Mutating a nanobody against a putative restriction endonuclease

The starting design is a nanobody that rests its CDR2, its CDR3 and part of its framework against a putative restriction endonuclease domain-containing protein from Bacillales.

Target: MSSKKNKVTEELHPYDYQEERYELIEGIRYEMQAAPMIRHQQLVTYFWKCFEDLCAPEGLVLTAPIDVKFDEENEFQPDVVYITNENLHIVTEKKIIGAPDIIIEILSPSTSYNDKIRKKRVYERFGVKEYWIVDPVHLYVDQLVLTDKKYLLANTYGYMDVVRSELLSCIKIDLETIFSKLLVFDKD

Starting nanobody: QVQLQESGGGLVQAGSSLRLACAATGSDLSSFDFGWYRQAPGKQRGMVAIIYDDGSTHYADSVKGRFTISRDNAKNTVYLQMNSLKPEDTATYYCHAFRLPRSPSSGGPSNYWGQGTQVTVSS

The two are predicted to dock like this:
């Protein structure tokens, strides 16, 4: 009679690859969606291009995928970040450690609450000077500006507005130009 | 082709209410988003409120809680109810209609403005 029933096999642990993308918000892990919709990707690209074209000498603009670590409980992957030359010390070879000067988040249905509530709270606490929330469906930009350690909704920009930044005088972004390029797909 | 006609402006005292109306004419009006923008002398035109084709709304922070945008699709009219008016609300108010192109091969966005209606709020 074989002793095969007595063979002990070590339990194989599932591989935990770093390939899964997530955000750590106030100690809670939130899984990232696989790929955003095309409209979301267009807006990331267009806002990046505007910052690069208008303000490249004054700082560094990066887009997702990027890691921004505020502390051990807070590590984010924002859509667009801008880091002034005076703040470049937060940039490392693999990630950003500290607060970018401007963060732009492009809303999606699954992340809207996190962008509007949870991330706002953290960005405020760690001193992100401007936080822009872009709605790709309703075509607005809410611009939060850090004043006395608190975010104030300094501006709400609609389709026909020009976005300006108190931090960066070089920023003049014509939203009609950006939003008019978005692809719209018919629904039957 | 969409045409917009504003009405309901006037001179009122601070704390008063006004209701602006924007009558729209044209084709396919239900597919448009509508908004109210305002411009005070020496300032840039800025968004006040938008009502989208799905019925959702968005407001400038300075008017949130005081102003209400609504639309009546049967009358093709967009309203702005303005309560607790302040002197800083003094401006010309413009109605705006907007629709994105339907596909990549379509033309550019559709974008229309009214002539404006004056609102003056005295202290």
């Amino acid at each position: 009679m074989s002793s095969k029933k007595n063979k002990v096999t070590e339990e194989l642990h599932p591989y935990d690859y770093q390939e899964e993308r997530y955000e750590l918000i106030e100690g809670i892990r939130y899984e990232m969606q696989a790929a955003p919709m095309i409209r979301h990707q267009q807006l990331v690209t267009y806002f990046w291009k505007c910052f690069e074209d208008l303000c490249a000498p004054e700082g560094l603009v990066l887009t997702a995928p990027i890691d921004v670590k505020f502390d051990e409980e807070n590590e984010f992957q924002p859509d667009v970040v801008y880091i002034t030359n005076e703040n470049l010390h937060i940039v490392t070879e693999k990630k950003i450690i500290g607060a970018p000067d401007i963060i732009i988040e492009i809303l999606s249905p699954s992340t809207s609450y996190n962008d509007k509530i949870r991330k706002k709270r953290v960005y405020e606490r760690f001193g992100v000077k401007e936080y822009w929330i872009v709605d790709p469906v309703h075509l607005y930009v809410d611009q939060l500006v850090l004043t006395d350690k608190k975010y104030l909704l300094a501006n709400t920009y609609g389709y026909m507005d020009v976005v300006r930044s108190e931090l960066l005088s070089c920023i003049k972004i014509d939203l009609e130009t950006i939003f008019s390029k978005l692809l719209v797909f018919d629904k039957d | 082709q969409v045409q917009l006609q504003e009405s309901g402006g006037g001179l009122v005292q601070a704390g008063s209410s006004l209701r602006l109306a924007c009558a729209a004419t044209g084709s396919d009006l239900s597919s448009f988003d509508f908004g109210w923008y305002r411009q005070a002398p020496g300032k840039q035109r800025g968004m006040v409120a938008i009502i989208y084709d799905d019925g959702s709304t968005h407001y400038a922070d300075s008017v949130k809680g005081r102003f209400t945008i609504s639309r009546d699709n049967a009358k093709n009219t967009v309203y702005l109810q303005m309560n607790s008016l302040k002197p800083e609300d003094t401006a010309t108010y413009y109605c705006h209609a907007f629709r994105l192109p339907r596909s990549p091969s379509s033309g550019g966005p559709s974008n229309y403005w009214g002539q404006g209606t004056q609102v003056t709020v005295s202290s």

Numbering is sequential along each chain and follows no antibody scheme. CDR2 gathers around target H138, binder H96 and F98 meet target Y159, and more of CDR3 runs along target L183 and V184. All structures and changes in binding here are computed, and none has been checked by experiment.

Binder D54 hydrogen-bonds to target H138, while binder R102 grazes target V184, F185 and D186. Is the mutant with D54->H and R102->Y a stronger or weaker binder than the start? Much weaker, by prediction. It has no reliable modelled position on the target, and neither mutation can be blamed alone.

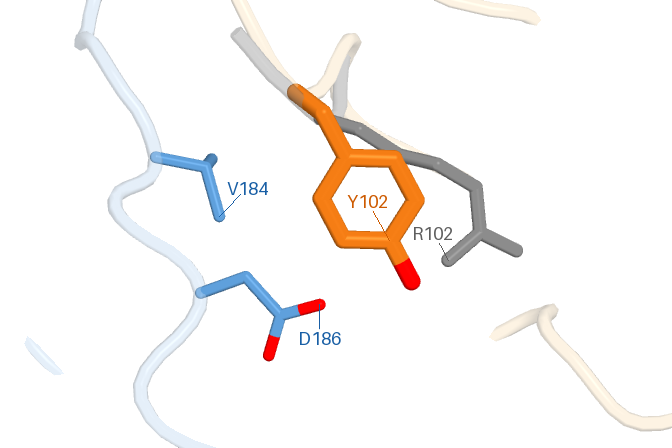
R102->Y beside target V184 and D186, with the old side chain gray, the new one orange and target residues blue. Dashes in these pictures mark polar contacts in a single prediction; some don't hold up in repeat predictions, and the text doesn't count them.

Does R102->T alone, replacing that same lightly engaged arginine, weaken binding? Yes, predicted binding is weaker. The model cannot place this mutant with confidence, and arginine's faint contacts do little to explain the loss.

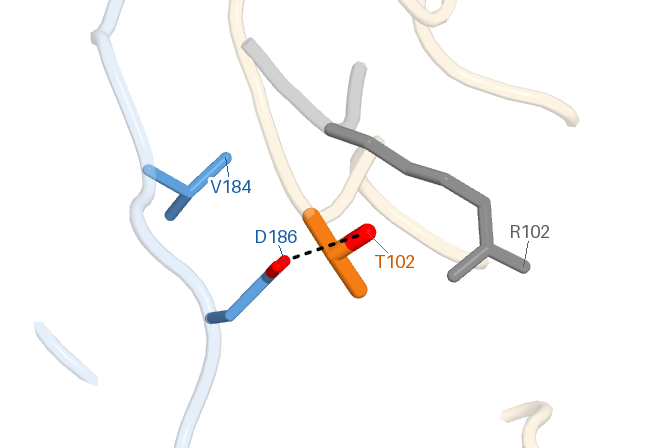
R102->T beside target V184 and D186.

Binder P101 only brushes target V184. Does P101->I give the target a stronger partner? No, a weaker one is predicted, with an uncertain placement. Proline restricts the backbone, so it may help hold CDR3 in shape.

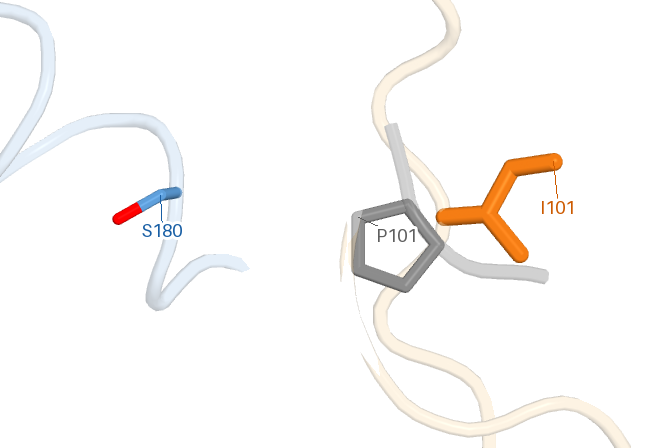
P101->I near target S180.

Is P101->Y, which puts an aromatic ring at that same spot, stronger or weaker than the start? Far weaker, the computation suggests, again without a dependable pose. Both substitutions fit the idea that proline matters for loop shape.

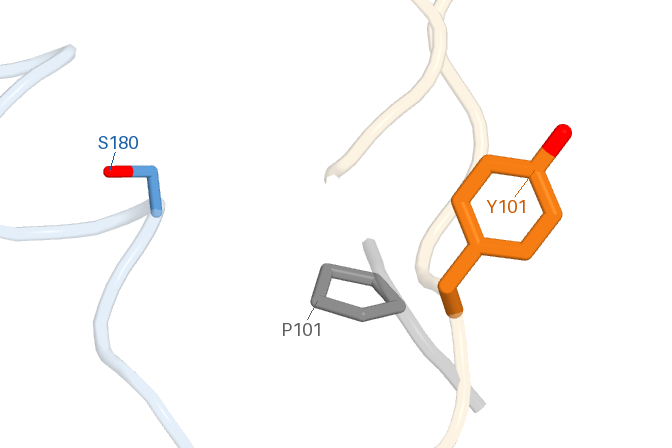
P101->Y, laid onto the earlier design's pose, near target S180.

Binder Y52 lies against target H138 and hydrogen-bonds to its backbone. Does Y52->N make the nanobody a weaker binder? Yes, much weaker in the prediction, and no clear binding arrangement emerges. Asparagine can form hydrogen bonds but probably lacks the ring's reach and surface.

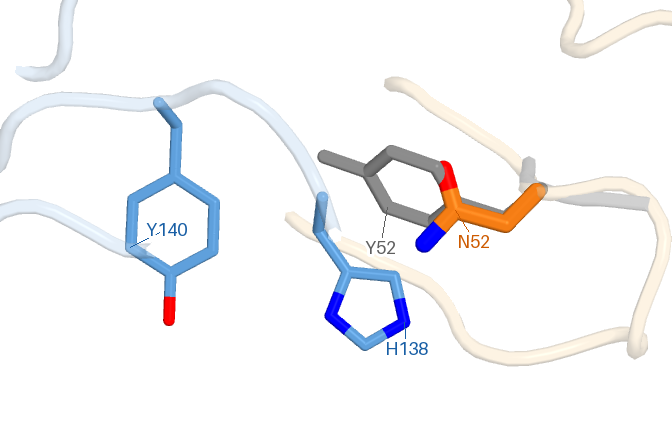
Y52->N, laid onto the earlier design's pose, with target H138 and Y140.

Would Y52->I, a nonpolar replacement at that H138 contact, make a stronger partner? No, a far weaker one is expected, also with no settled position. Tyrosine's combination of a flat ring and a hydroxyl seems to supply what neither replacement can.

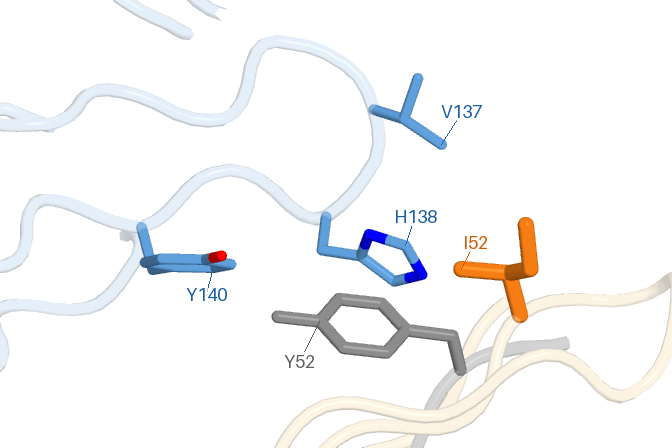
Y52->I with target V137, H138 and Y140.

Binder S103 shares a backbone-to-backbone hydrogen bond with target V184. Is S103->M stronger or weaker than the start? It is predicted to be much stronger, and becomes the best design so far. Methionine keeps the bond and nestles against target L183 and F185. Binder R102 also closes on V184, while binder P104 loses its contact with L183. The long, flexible side chain probably helps by covering hydrophobic surface that serine cannot reach.

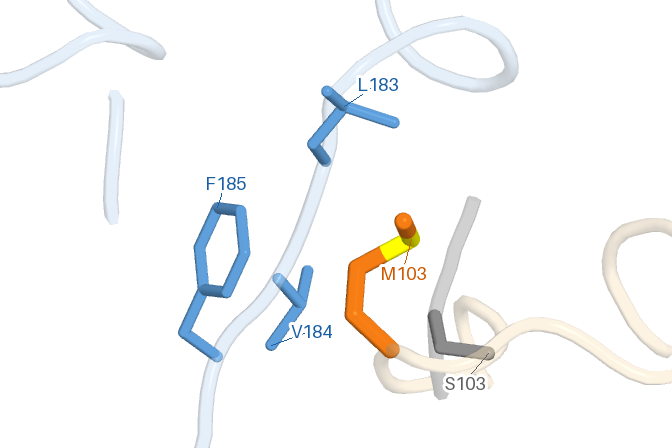
S103->M with target L183, V184 and F185.

In this design, binder R102 touches target V184 and forms a salt bridge with D186, while binder Y59 skims target T156. Do Y59->W and R102->T together weaken binding? No, predicted binding is stronger, and both are carried forward. W59 still only skims T156, T102 rests against target F185 and D186, and binder Q44 gains a hydrogen bond to the backbone of target V162. R102->T was unfavorable earlier, so either its effect depends on its neighbors or W59 compensates for it.

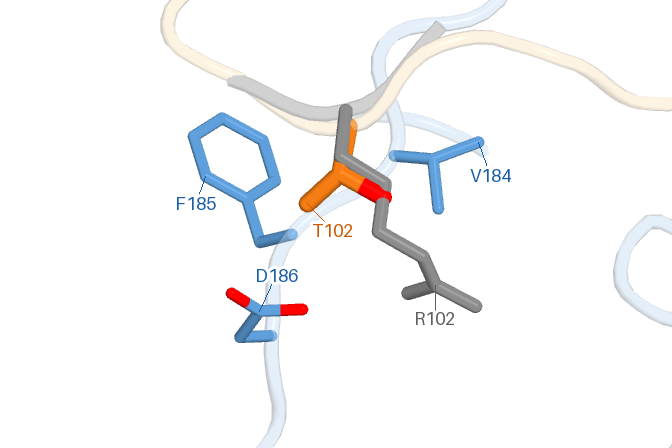
R102->T with target V184, F185 and D186.

Binder M103 contacts target L183 and F185 and bonds to the backbone of V184. Does reverting it with M103->S now give a stronger partner? No, a much weaker one is predicted. Serine hardly reaches V184. Binder P104 regains L183, but binder L100 loses target S180 and binder T102 loses F185, suggesting that methionine anchors the surrounding loop.

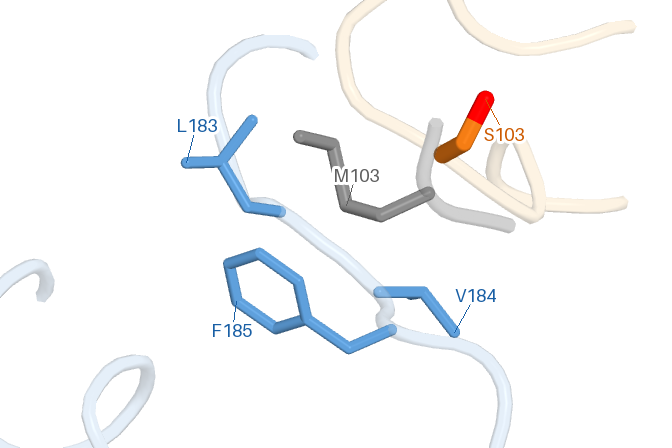
M103->S with target L183, V184 and F185.

Is M103->G, which removes that side chain entirely, stronger or weaker than the best design so far? Far weaker, as modelled. Glycine makes only glancing contact with target V184, F185 and D186, and binder T102 again loses F185. The backbone bond goes too, so in this design it may rely on methionine's packing.

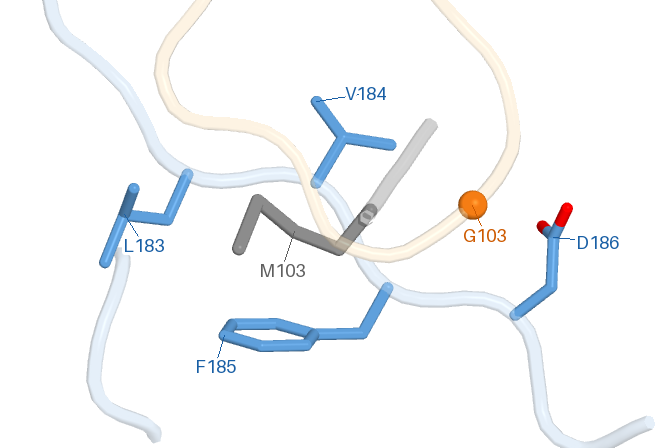
M103->G with target L183, V184, F185 and D186.

Binder H58 sits against target Y140 and T156 and hydrogen-bonds to D142. Does H58->I make a weaker binder? No, a stronger one is predicted, and it becomes the best design so far. Isoleucine retains only the Y140 contact. A nonpolar fit against that ring may be worth more than a hydrogen bond that must compete with water.

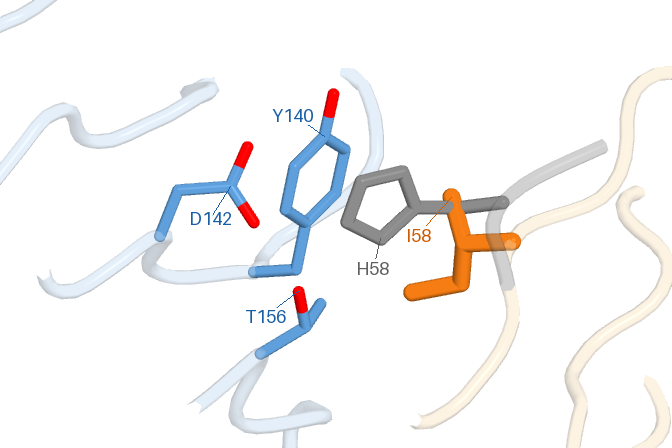
H58->I with target Y140, D142 and T156.

Binder I50 and F98 both press against target Y159, and F98 also meets target L139. Do I50->T and F98->H give the target a stronger partner? No, the prediction is a far weaker one that cannot be placed reliably. Both mutations add polarity to a hydrophobic contact, a plausible cause, though their shares cannot be separated.

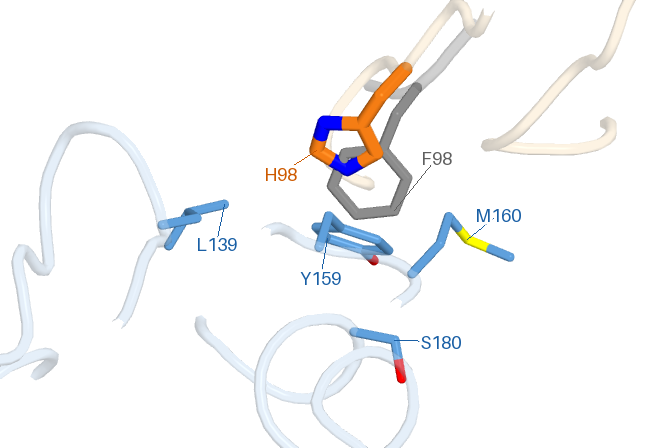
F98->H with target L139, Y159, M160 and S180.

Binder D54 still hydrogen-bonds to target H138. Is D54->M stronger or weaker than the best design so far? Much weaker, by computation, with no trustworthy pose. Methionine lacks aspartate's carboxylate, which probably makes a good polar partner for the histidine.

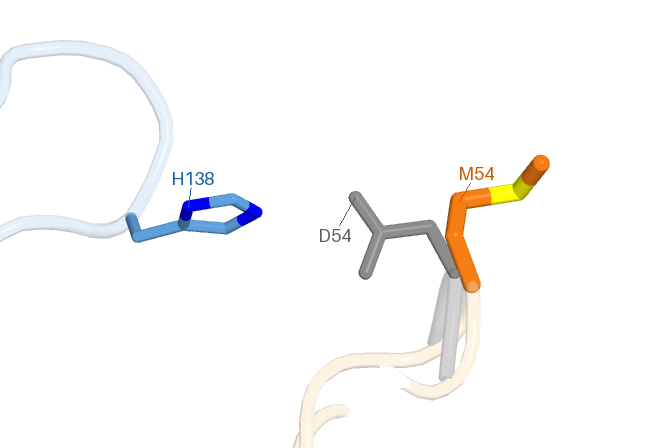
D54->M, laid onto the earlier design's pose, with target H138.

Does F98->K, replacing the binder ring that meets target L139 and Y159, weaken binding? Yes, the predicted loss is large. Lysine keeps Y159 but loses L139. Binder Y37 also loses its hydrogen bonds to the backbone of target Y159 and M160, and binder L100 loses target V184. A charge in this hydrophobic patch likely unsettles the wider interface.

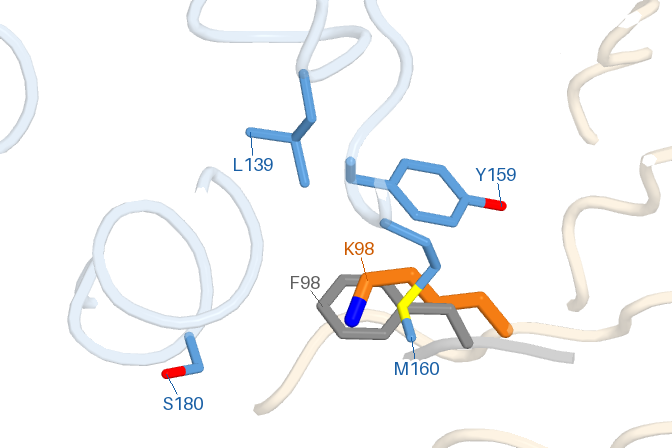
F98->K with target L139, Y159, M160 and S180.

Binder T102 now touches target D186, while M103 engages target L183, V184 and F185. Does restoring the original pair, with T102->R and M103->S, make a stronger partner? No, a weaker one is expected. Arginine merely brushes V184 and serine holds no lasting contact. Binder P104 regains L183, but binder Y37 loses its bond to target Y159. The loss of methionine's packing is a likely contributor, given what M103->S does alone.

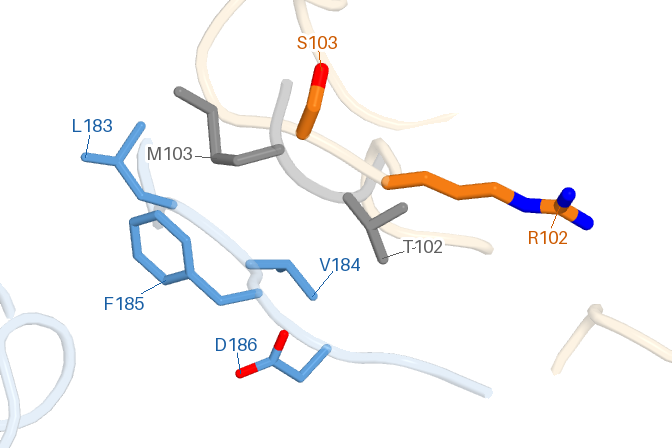
T102->R and M103->S with target L183, V184, F185 and D186.

Binder I58 leans on target Y140. Is I58->N stronger or weaker than the best design so far? Weaker, according to the prediction. Asparagine scarcely meets target Y140 or T156, which supports the idea that nonpolar packing suits this position.

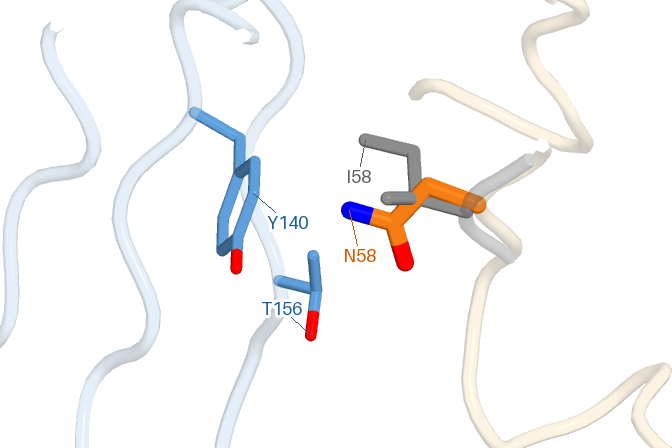
I58->N with target Y140 and T156.

The best design overall carries H58->I, Y59->W, R102->T and S103->M. It is predicted to bind much more strongly than the start, with a confidently modelled interface.

Final nanobody: QVQLQESGGGLVQAGSSLRLACAATGSDLSSFDFGWYRQAPGKQRGMVAIIYDDGSTIWADSVKGRFTISRDNAKNTVYLQMNSLKPEDTATYYCHAFRLPTMPSSGGPSNYWGQGTQVTVSS

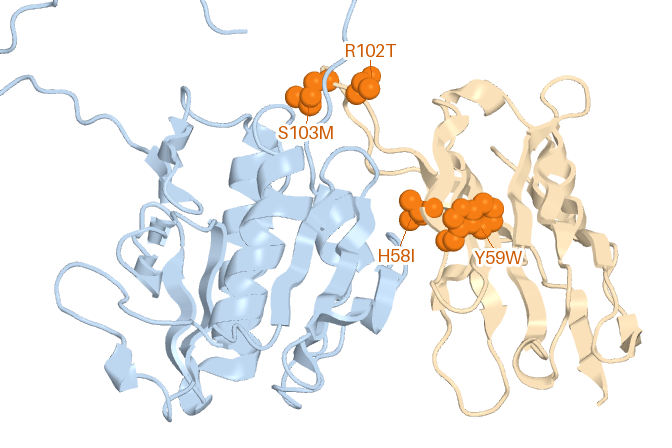
The final complex, with the target pale blue, the binder pale orange and side chains that differ from the start as orange spheres.

Against this target, the predictions favor a long hydrophobic side chain at binder position 103 to meet target L183 and F185, a nonpolar one at 58 against target Y140, and phenylalanine at 98 against target L139 and Y159. Around target H138 they favor keeping the binder's aromatic Y52 and acidic D54. Binder Y37, H96, N111 and W113 surround target M160 in the model, though none is tested by mutation, and binder W59 and T102 are favored only as a pair alongside M103.

The predictions argue against small residues at binder position 103, asparagine at 58, lysine at 98, and added polarity at 50 and 98 together. They also discourage replacing P101, a reminder that a residue can matter while making almost no contact with the target.